Student: The target is an SGNH hydrolase-type esterase domain-containing protein from Burkholderiales.

Target sequence: MFSMKTALAALALLAASLAAQAQAQAPVTAPAPAASFDPVVSSADYLAARVRWHRELEAFARADQDGLPPPGGVVFVGSSTVRMWTRLSQDFAGVPGIVNRGFGGSTLADCSLFAHDLVVRYRPRQVIVYAGDNDLAEGRTPLQVLDAFVRFANVVRNELPDARISFVSVKPSPSREHLMPLIRETNHMVSAYLNRLPNSEYIDIFTPMLGADGKPRPELFRGDRLHMTDEGYRLWQSVIASHLVPAH

Starting nanobody: EVQLVESGGGLVQPGGSLTLSCAASGFTFRLFAMAWYRQAPGKKRELVAGILTEGDIDYADSVKGRFTISRDNAKNSVYLQMNSLRAEDTAVYYCAALSPEDEETRTVKTYWGQGTLVTVSS

Backbone model:
Amino acid sequence: MFSMKTALAALALLAASLAAQAQAQAPVTAPAPAASFDPVVSSADYLAARVRWHRELEAFARADQDGLPPPGGVVFVGSSTVRMWTRLSQDFAGVPGIVNRGFGGSTLADCSLFAHDLVVRYRPRQVIVYAGDNDLAEGRTPLQVLDAFVRFANVVRNELPDARISFVSVKPSPSREHLMPLIRETNHMVSAYLNRLPNSEYIDIFTPMLGADGKPRPELFRGDRLHMTDEGYRLWQSVIASHLVPAH
Amino acid sequence: EVQLVESGGGLVQPGGSLTLSCAASGFTFRLFAMAWYRQAPGKKRELVAGILTEGDIDYADSVKGRFTISRDNAKNSVYLQMNSLRAEDTAVYYCAALSPEDEETRTVKTYWGQGTLVTVSS
């Protein structure tokens, strides 16, 4: 014989059981698709990413308060390689509107989640993306990296239909040599995707960073065997320069 | 030991209101982002509202204009005011606390309360 009190007690016991199961499971087990246009995207991954990157995103917001970059520029977005390019504006001094939005340790998934804050806000004529090696280092597959790039590209194309999207190949870092097959596969997959995407391109810095022996040129990397020397950035400057979209 | 204790759930008619409360202890409350999540039967847990340490607030699109998150750092508490409740708001609501990023591992840990049931039914 069910009473309303018995039914309420059963519901309370069920709720307690669900709460105990929820406490036993880690809330962030896998990255979710970007939340920009999909309300069903896993919000745990998004909020954790907001907390993780709060200082970096706030620093960009403060820099904007001191001087918002004019629209129509070129935004460089990505990980520490972009962030540590401290001479970026000087290295491309003849190109108006260079904006650096690199943040250290970021993944392409992170760039995708924050594409509005990192790119769309500045309404650039071109976005240059370098990320994906941290994704691979965290255990993501080349297909998952491509998927994150596609989500990033979709945000940019939907909001900025005329902006050029340029992907800089994942570099052959000596400290990540064990990932080299995955890096090559990722570069090939993204290059193939970009062949189908209008007003886009793949910028190959990977090939010239290899020596005649097929191994990374050691003079291009610092002592940590991951971040680049000034020579590394001069190589990147020489490759990227012909890909920059001129102002009108 | 992080503890999060939710209260304020219950049975409410469509169009009604509830206030959820979460009392926190075992950590420096003002340094943690706080959030409300919910999980309906057969669905994945989803963010309802989050409030960061600097005051930035995020809402799920489905609750914007109806729900309000707030925090009181002096009382180590976070609140969810839920207005204009609908049947689809029926779920177990969880308080969550998100740690500051660990500088060495670059990780953020999420701590969960036990949950409080909200049932919206006529």

Tutor: Every structure and binding effect we discuss is a computed prediction, not a measurement.

Student: Numbering sequentially along each chain, binder Ser99 in CDR3 just grazes target Val51. What does Ser99Ile do?

Tutor: It is expected to reduce affinity, so the starting design remains our baseline. No reliable pose emerges, but isoleucine may be too bulky here, or the loop may miss serine's hydroxyl.

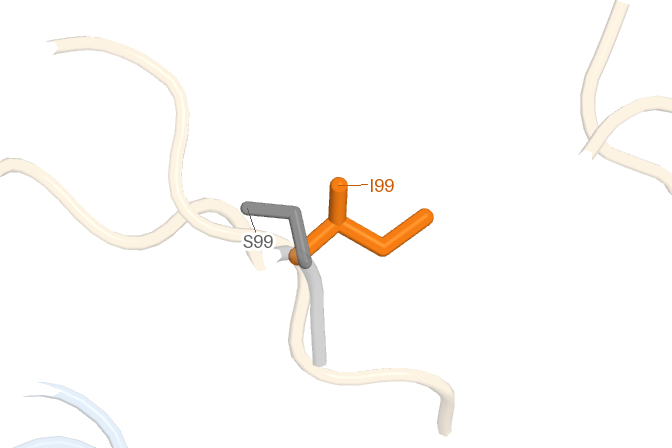
Ser99Ile, with the old side chain gray and the new one orange; target residues, otherwise blue, are too distant to appear. Here and below, any dashes link polar atoms that lie close in one sampled model; a bond that most other predictions lack is treated as absent in the text.

Student: Binder Ala35 in CDR1 lightly contacts target Leu47. How does Ala35Tyr fare?

Tutor: Predicted binding is much weaker, and alanine stays. The candidate cannot be placed with confidence; a large aromatic ring probably doesn't fit where a methyl group already reaches the target.

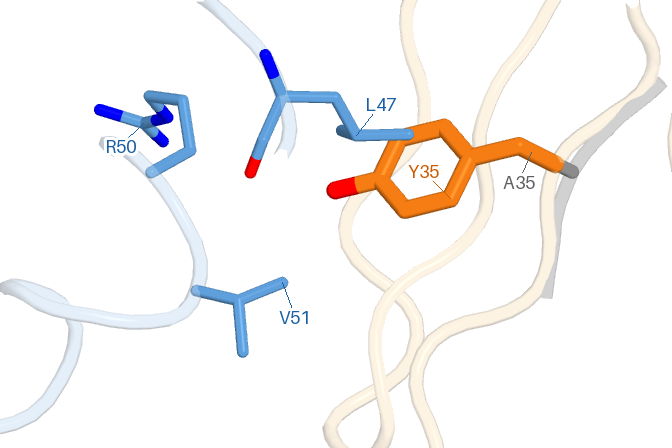
Ala35Tyr beside target Leu47, Arg50 and Val51.

Student: What about Ala33Phe + Thr110Ile? Binder Ala33 in CDR1 brushes target Val51, while Thr110 in CDR3 has no consistent target contact.

Tutor: This is a poorer predicted binder, and neither mutation is kept. Its contacts are uncertain. Phenylalanine might crowd the target helix, but its effect can't be separated from that of the isoleucine.

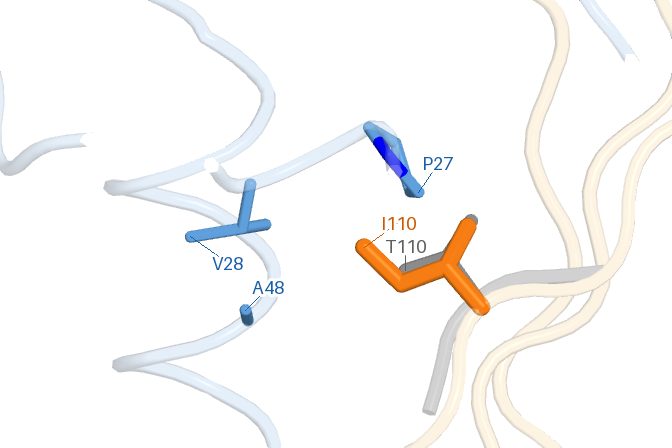
Thr110Ile with target Pro27, Val28 and Ala48.

Student: In CDR2, binder Asp58 makes marginal contact with target Tyr46, Leu47 and Arg50. What happens with Asp58Val?

Tutor: The modelled interaction gets stronger, and this becomes the baseline. The pose shifts, with Val58 resting against target Tyr46. A small nonpolar side chain plausibly suits that aromatic surface better than a carboxylate, which is costly to remove from water.

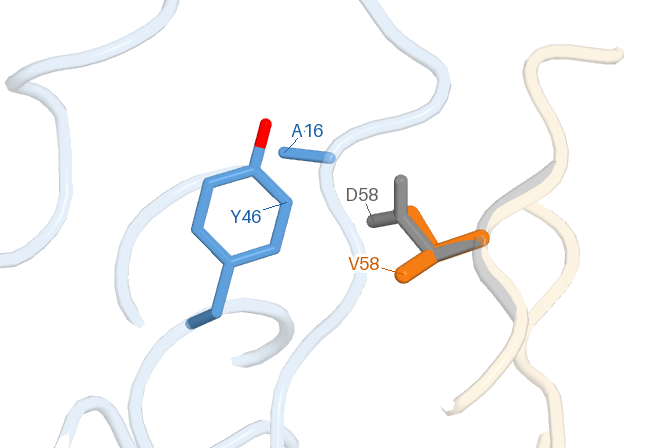
Asp58Val with target Ala16 and Tyr46.

Student: Binder Glu54, also in CDR2, lies against target His54 and hydrogen-bonds to it, close to the like charge of target Glu58. Does Glu54Asp matter?

Tutor: Predicted binding is about the same, so the baseline keeps glutamate. In a shifted pose, aspartate still contacts target His54, but both the hydrogen bond and the close approach to target Glu58 disappear. The lost attraction and lost repulsion may cancel.

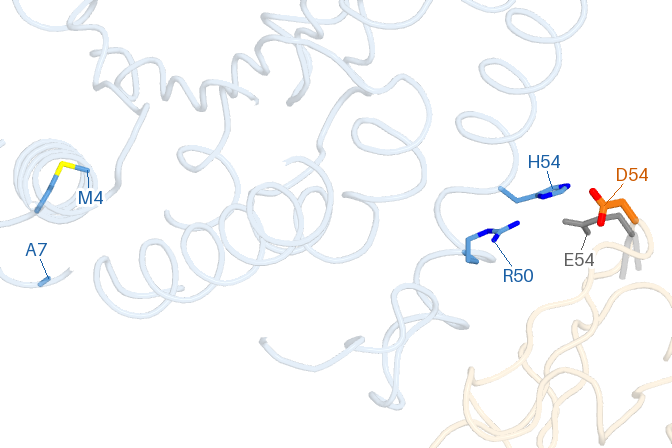
Glu54Asp with target Met4, Ala7, Arg50 and His54.

Student: Ala33Met + Leu98Val changes the binder alanine that grazes target Val51, plus a CDR3 leucine nestled against target Leu47, Ala48 and Val51. What is the result?

Tutor: The pair is expected to reduce affinity sharply and is dropped. There is no dependable pose to inspect. Methionine could crowd the interface, and valine could fall short of the hydrophobic patch, but this candidate doesn't distinguish the two.

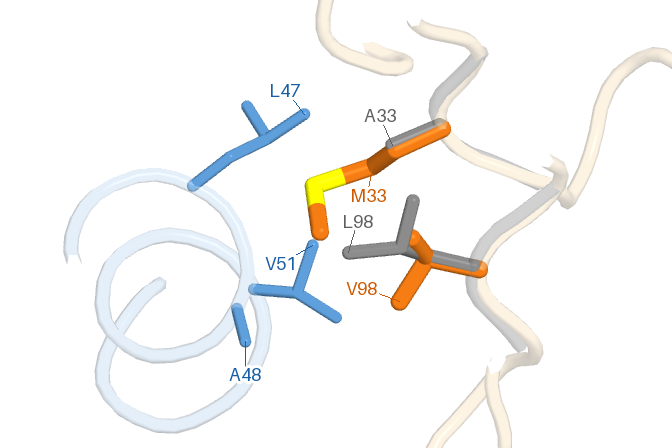
Ala33Met + Leu98Val near target Leu47, Ala48 and Val51.

Student: Binder Pro100 in CDR3 makes no lasting contact with the target. What does Pro100Gln give?

Tutor: A better predicted binder, so glutamine joins Val58 in the baseline. The nanobody adopts a different pose, in which Gln100 hydrogen-bonds to the backbone of target Arg52. Glutamine offers hydrogen-bond donors that proline lacks, and removing proline's ring frees the backbone. Either could contribute.

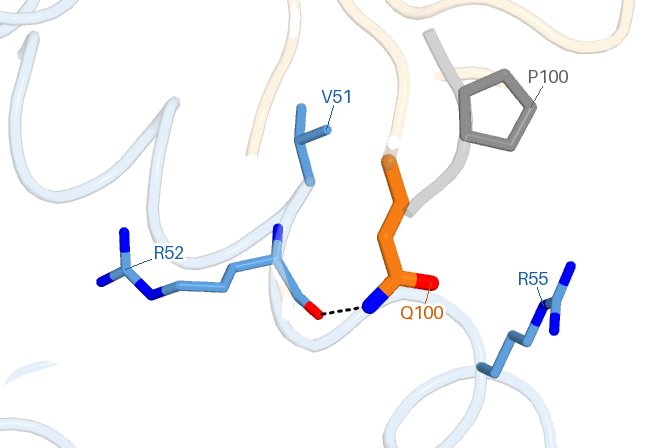
Pro100Gln alongside target Val51, Arg52 and Arg55.

Student: In this baseline, binder Leu98 sits against target Leu47 and Val51. How does Leu98Phe compare?

Tutor: The modelled interaction gets weaker, and leucine is retained. Phenylalanine reaches the same target residues, so the contacts alone don't explain the loss. The pose does shift, perhaps because a flat, rigid ring fits the patch less well.

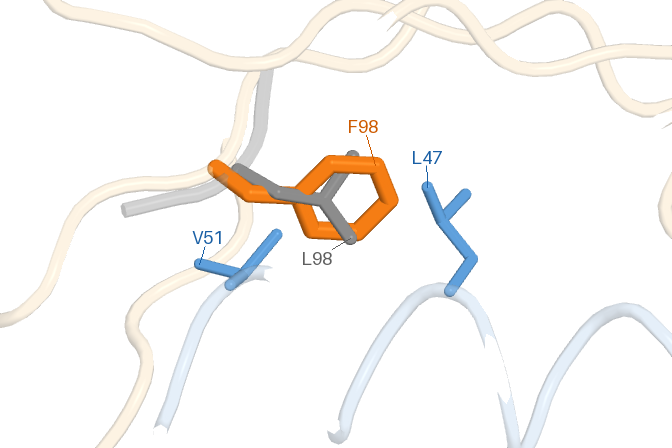
Leu98Phe with target Leu47 and Val51.

Student: And Tyr59Phe + Arg106Lys? Binder Tyr59 in CDR2 hydrogen-bonds through its backbone to target Ser43. In CDR3, Arg106 lies along target Arg52 and Trp53 and forms a salt bridge with target Glu56.

Tutor: Together they are expected to enhance affinity, and both enter the baseline. All those contacts persist: a backbone hydrogen bond needs no tyrosine hydroxyl, and lysine retains a long chain with a positive tip. That suggests why the changes are tolerated, but it leaves the gain unexplained, and neither mutation can take the credit alone.

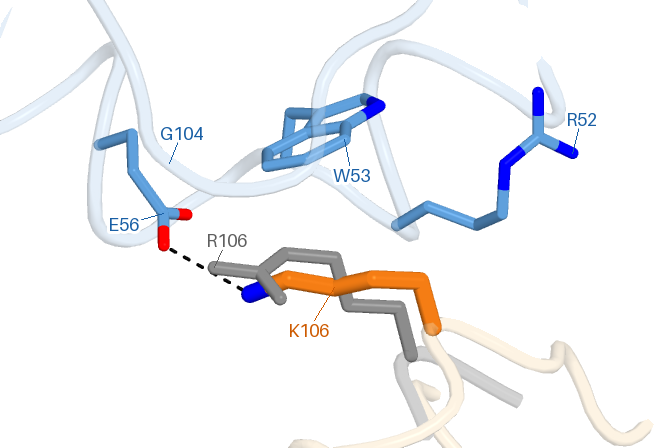
Arg106Lys with target Arg52, Trp53, Glu56 and Gly104.

Student: Binder Gly50 in CDR2 only just reaches target Leu47. What follows from Gly50Lys?

Tutor: Predicted binding is far weaker, so glycine stays. No trustworthy arrangement of the complex appears. There is probably little room here, and lysine would also bring a charge up against a nonpolar residue.

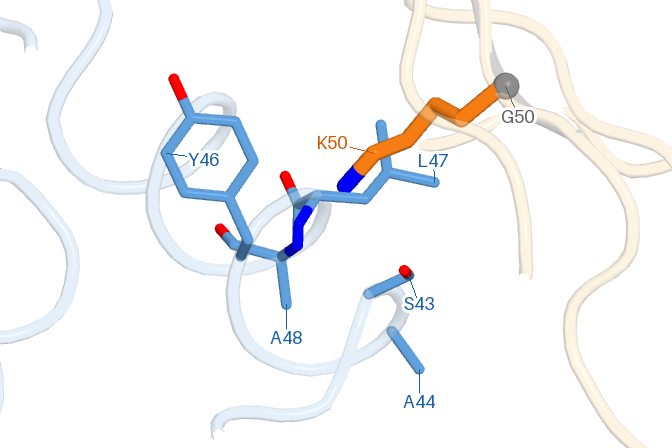
Gly50Lys with target Ser43, Ala44, Tyr46, Leu47 and Ala48.

Student: How about Leu52Trp + Lys106Trp? Binder Leu52 in CDR2 leans on target Leu47 and Arg50, while binder Lys106 contacts target Arg52 and Trp53 and pairs with target Glu56.

Tutor: That candidate is a much poorer predicted binder, and the baseline stands. Its pose is unresolved. Tryptophan cannot replace lysine's salt bridge, and either large ring might disrupt packing, though their separate effects are unknown.

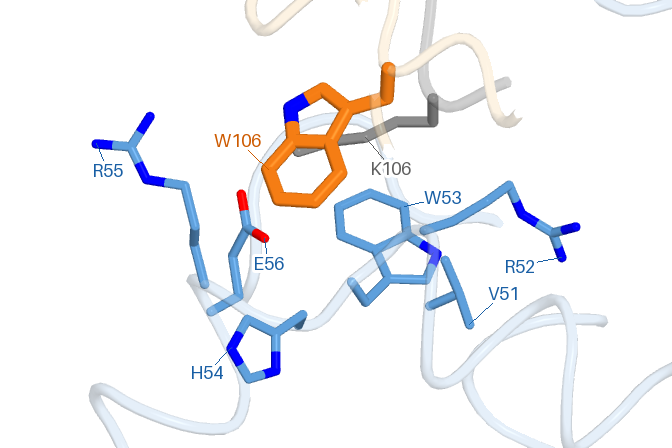
Lys106Trp beside the target stretch from Val51 to Glu56.

Student: What does Leu98Val do alone, given that binder leucine's contacts with target Leu47 and Val51?

Tutor: The modelled interaction gets much weaker, so leucine stays again. In a different pose, valine loses both contacts and meets target Arg52 instead. With phenylalanine also unfavorable, this position seems to need leucine's reach and shape as well as its hydrophobicity. Valine could account for the Ala33Met + Leu98Val result, although that involves an earlier baseline and doesn't show that methionine is harmless.

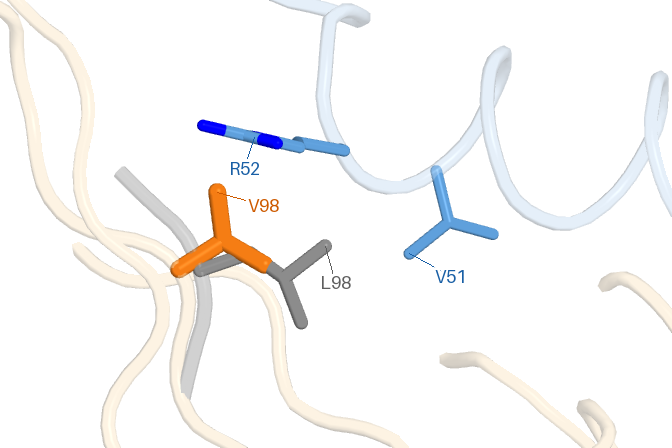
Leu98Val with target Val51 and Arg52.

Student: Gly50Met + Thr107Glu alters glancing contacts: binder Gly50 with target Leu47, and CDR3's Thr107 with target Arg52. Where does it land?

Tutor: It is expected to reduce affinity greatly, and neither mutation carries forward. The new contacts can't be assigned reliably. Methionine is uncharged, so lack of space at binder position 50 would fit both this result and Gly50Lys, but the glutamate may contribute too.

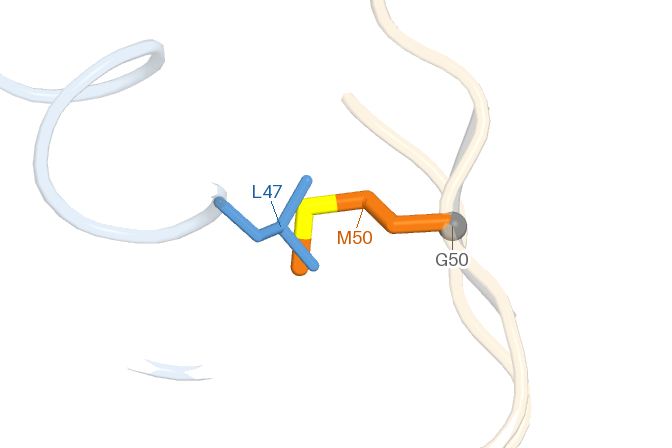
Gly50Met next to target Leu47.

Student: Binder Ser99 still skims target Val51. What about Ser99Thr?

Tutor: Predicted binding is essentially unchanged, and the baseline keeps serine. Threonine makes the same faint contact, while binder Leu98 loses its packing against target Leu47. Threonine may be tolerated better than isoleucine because it is smaller and retains a hydroxyl.

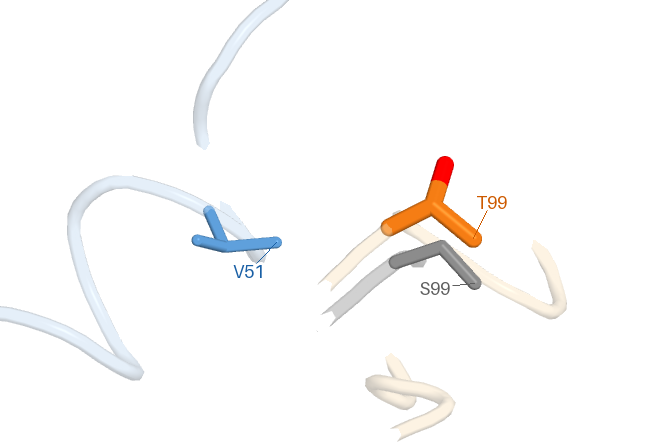
Ser99Thr next to target Val51.

Student: Which design comes out best overall?

Tutor: The one carrying Asp58Val + Tyr59Phe + Pro100Gln + Arg106Lys. It is a far better predicted binder than the starting nanobody, with moderate confidence in its modelled interface.

Its sequence: EVQLVESGGGLVQPGGSLTLSCAASGFTFRLFAMAWYRQAPGKKRELVAGILTEGDIVFADSVKGRFTISRDNAKNSVYLQMNSLRAEDTAVYYCAALSQEDEETKTVKTYWGQGTLVTVSS

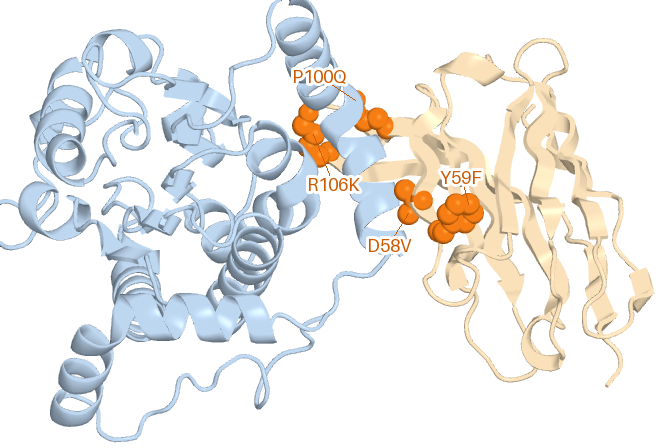
The whole final complex, with the target pale blue, the binder pale orange and side chains that differ from the start as orange spheres.

Student: What does this target want from a binder?

Tutor: The predictions favor well-fitted aliphatic side chains against the helical surface running from target Ser43 to Glu58. Target Leu47 is met by the binder's Leu52, Leu98 and its own framework Leu47. Binder Leu98 and Val108 cover target Val51, and binder Val58 rests on target Ser43 and Tyr46. Single mutations most clearly support leucine at binder position 98 and valine over aspartate at 58.

Around that patch, the favored design supplies complementary charges. Binder Glu54 and Asp56 pair with target Arg50, binder Glu103 with target Arg55, and binder Lys106 with target Glu56. Hydrogen bonds link binder Gln100 to the backbone of target Arg52, and the backbone of binder Phe59 to target Ser43. Several of these positions are never varied, so their importance is inferred from the modelled contacts.

Elsewhere in the binder, the predictions favor staying small: glycine at 50, alanine at 35, and serine or threonine at 99. They argue against valine or phenylalanine at 98. Large residues at 33 and tryptophan at 52 or 106 also look unfavorable, though that evidence comes only from paired mutations.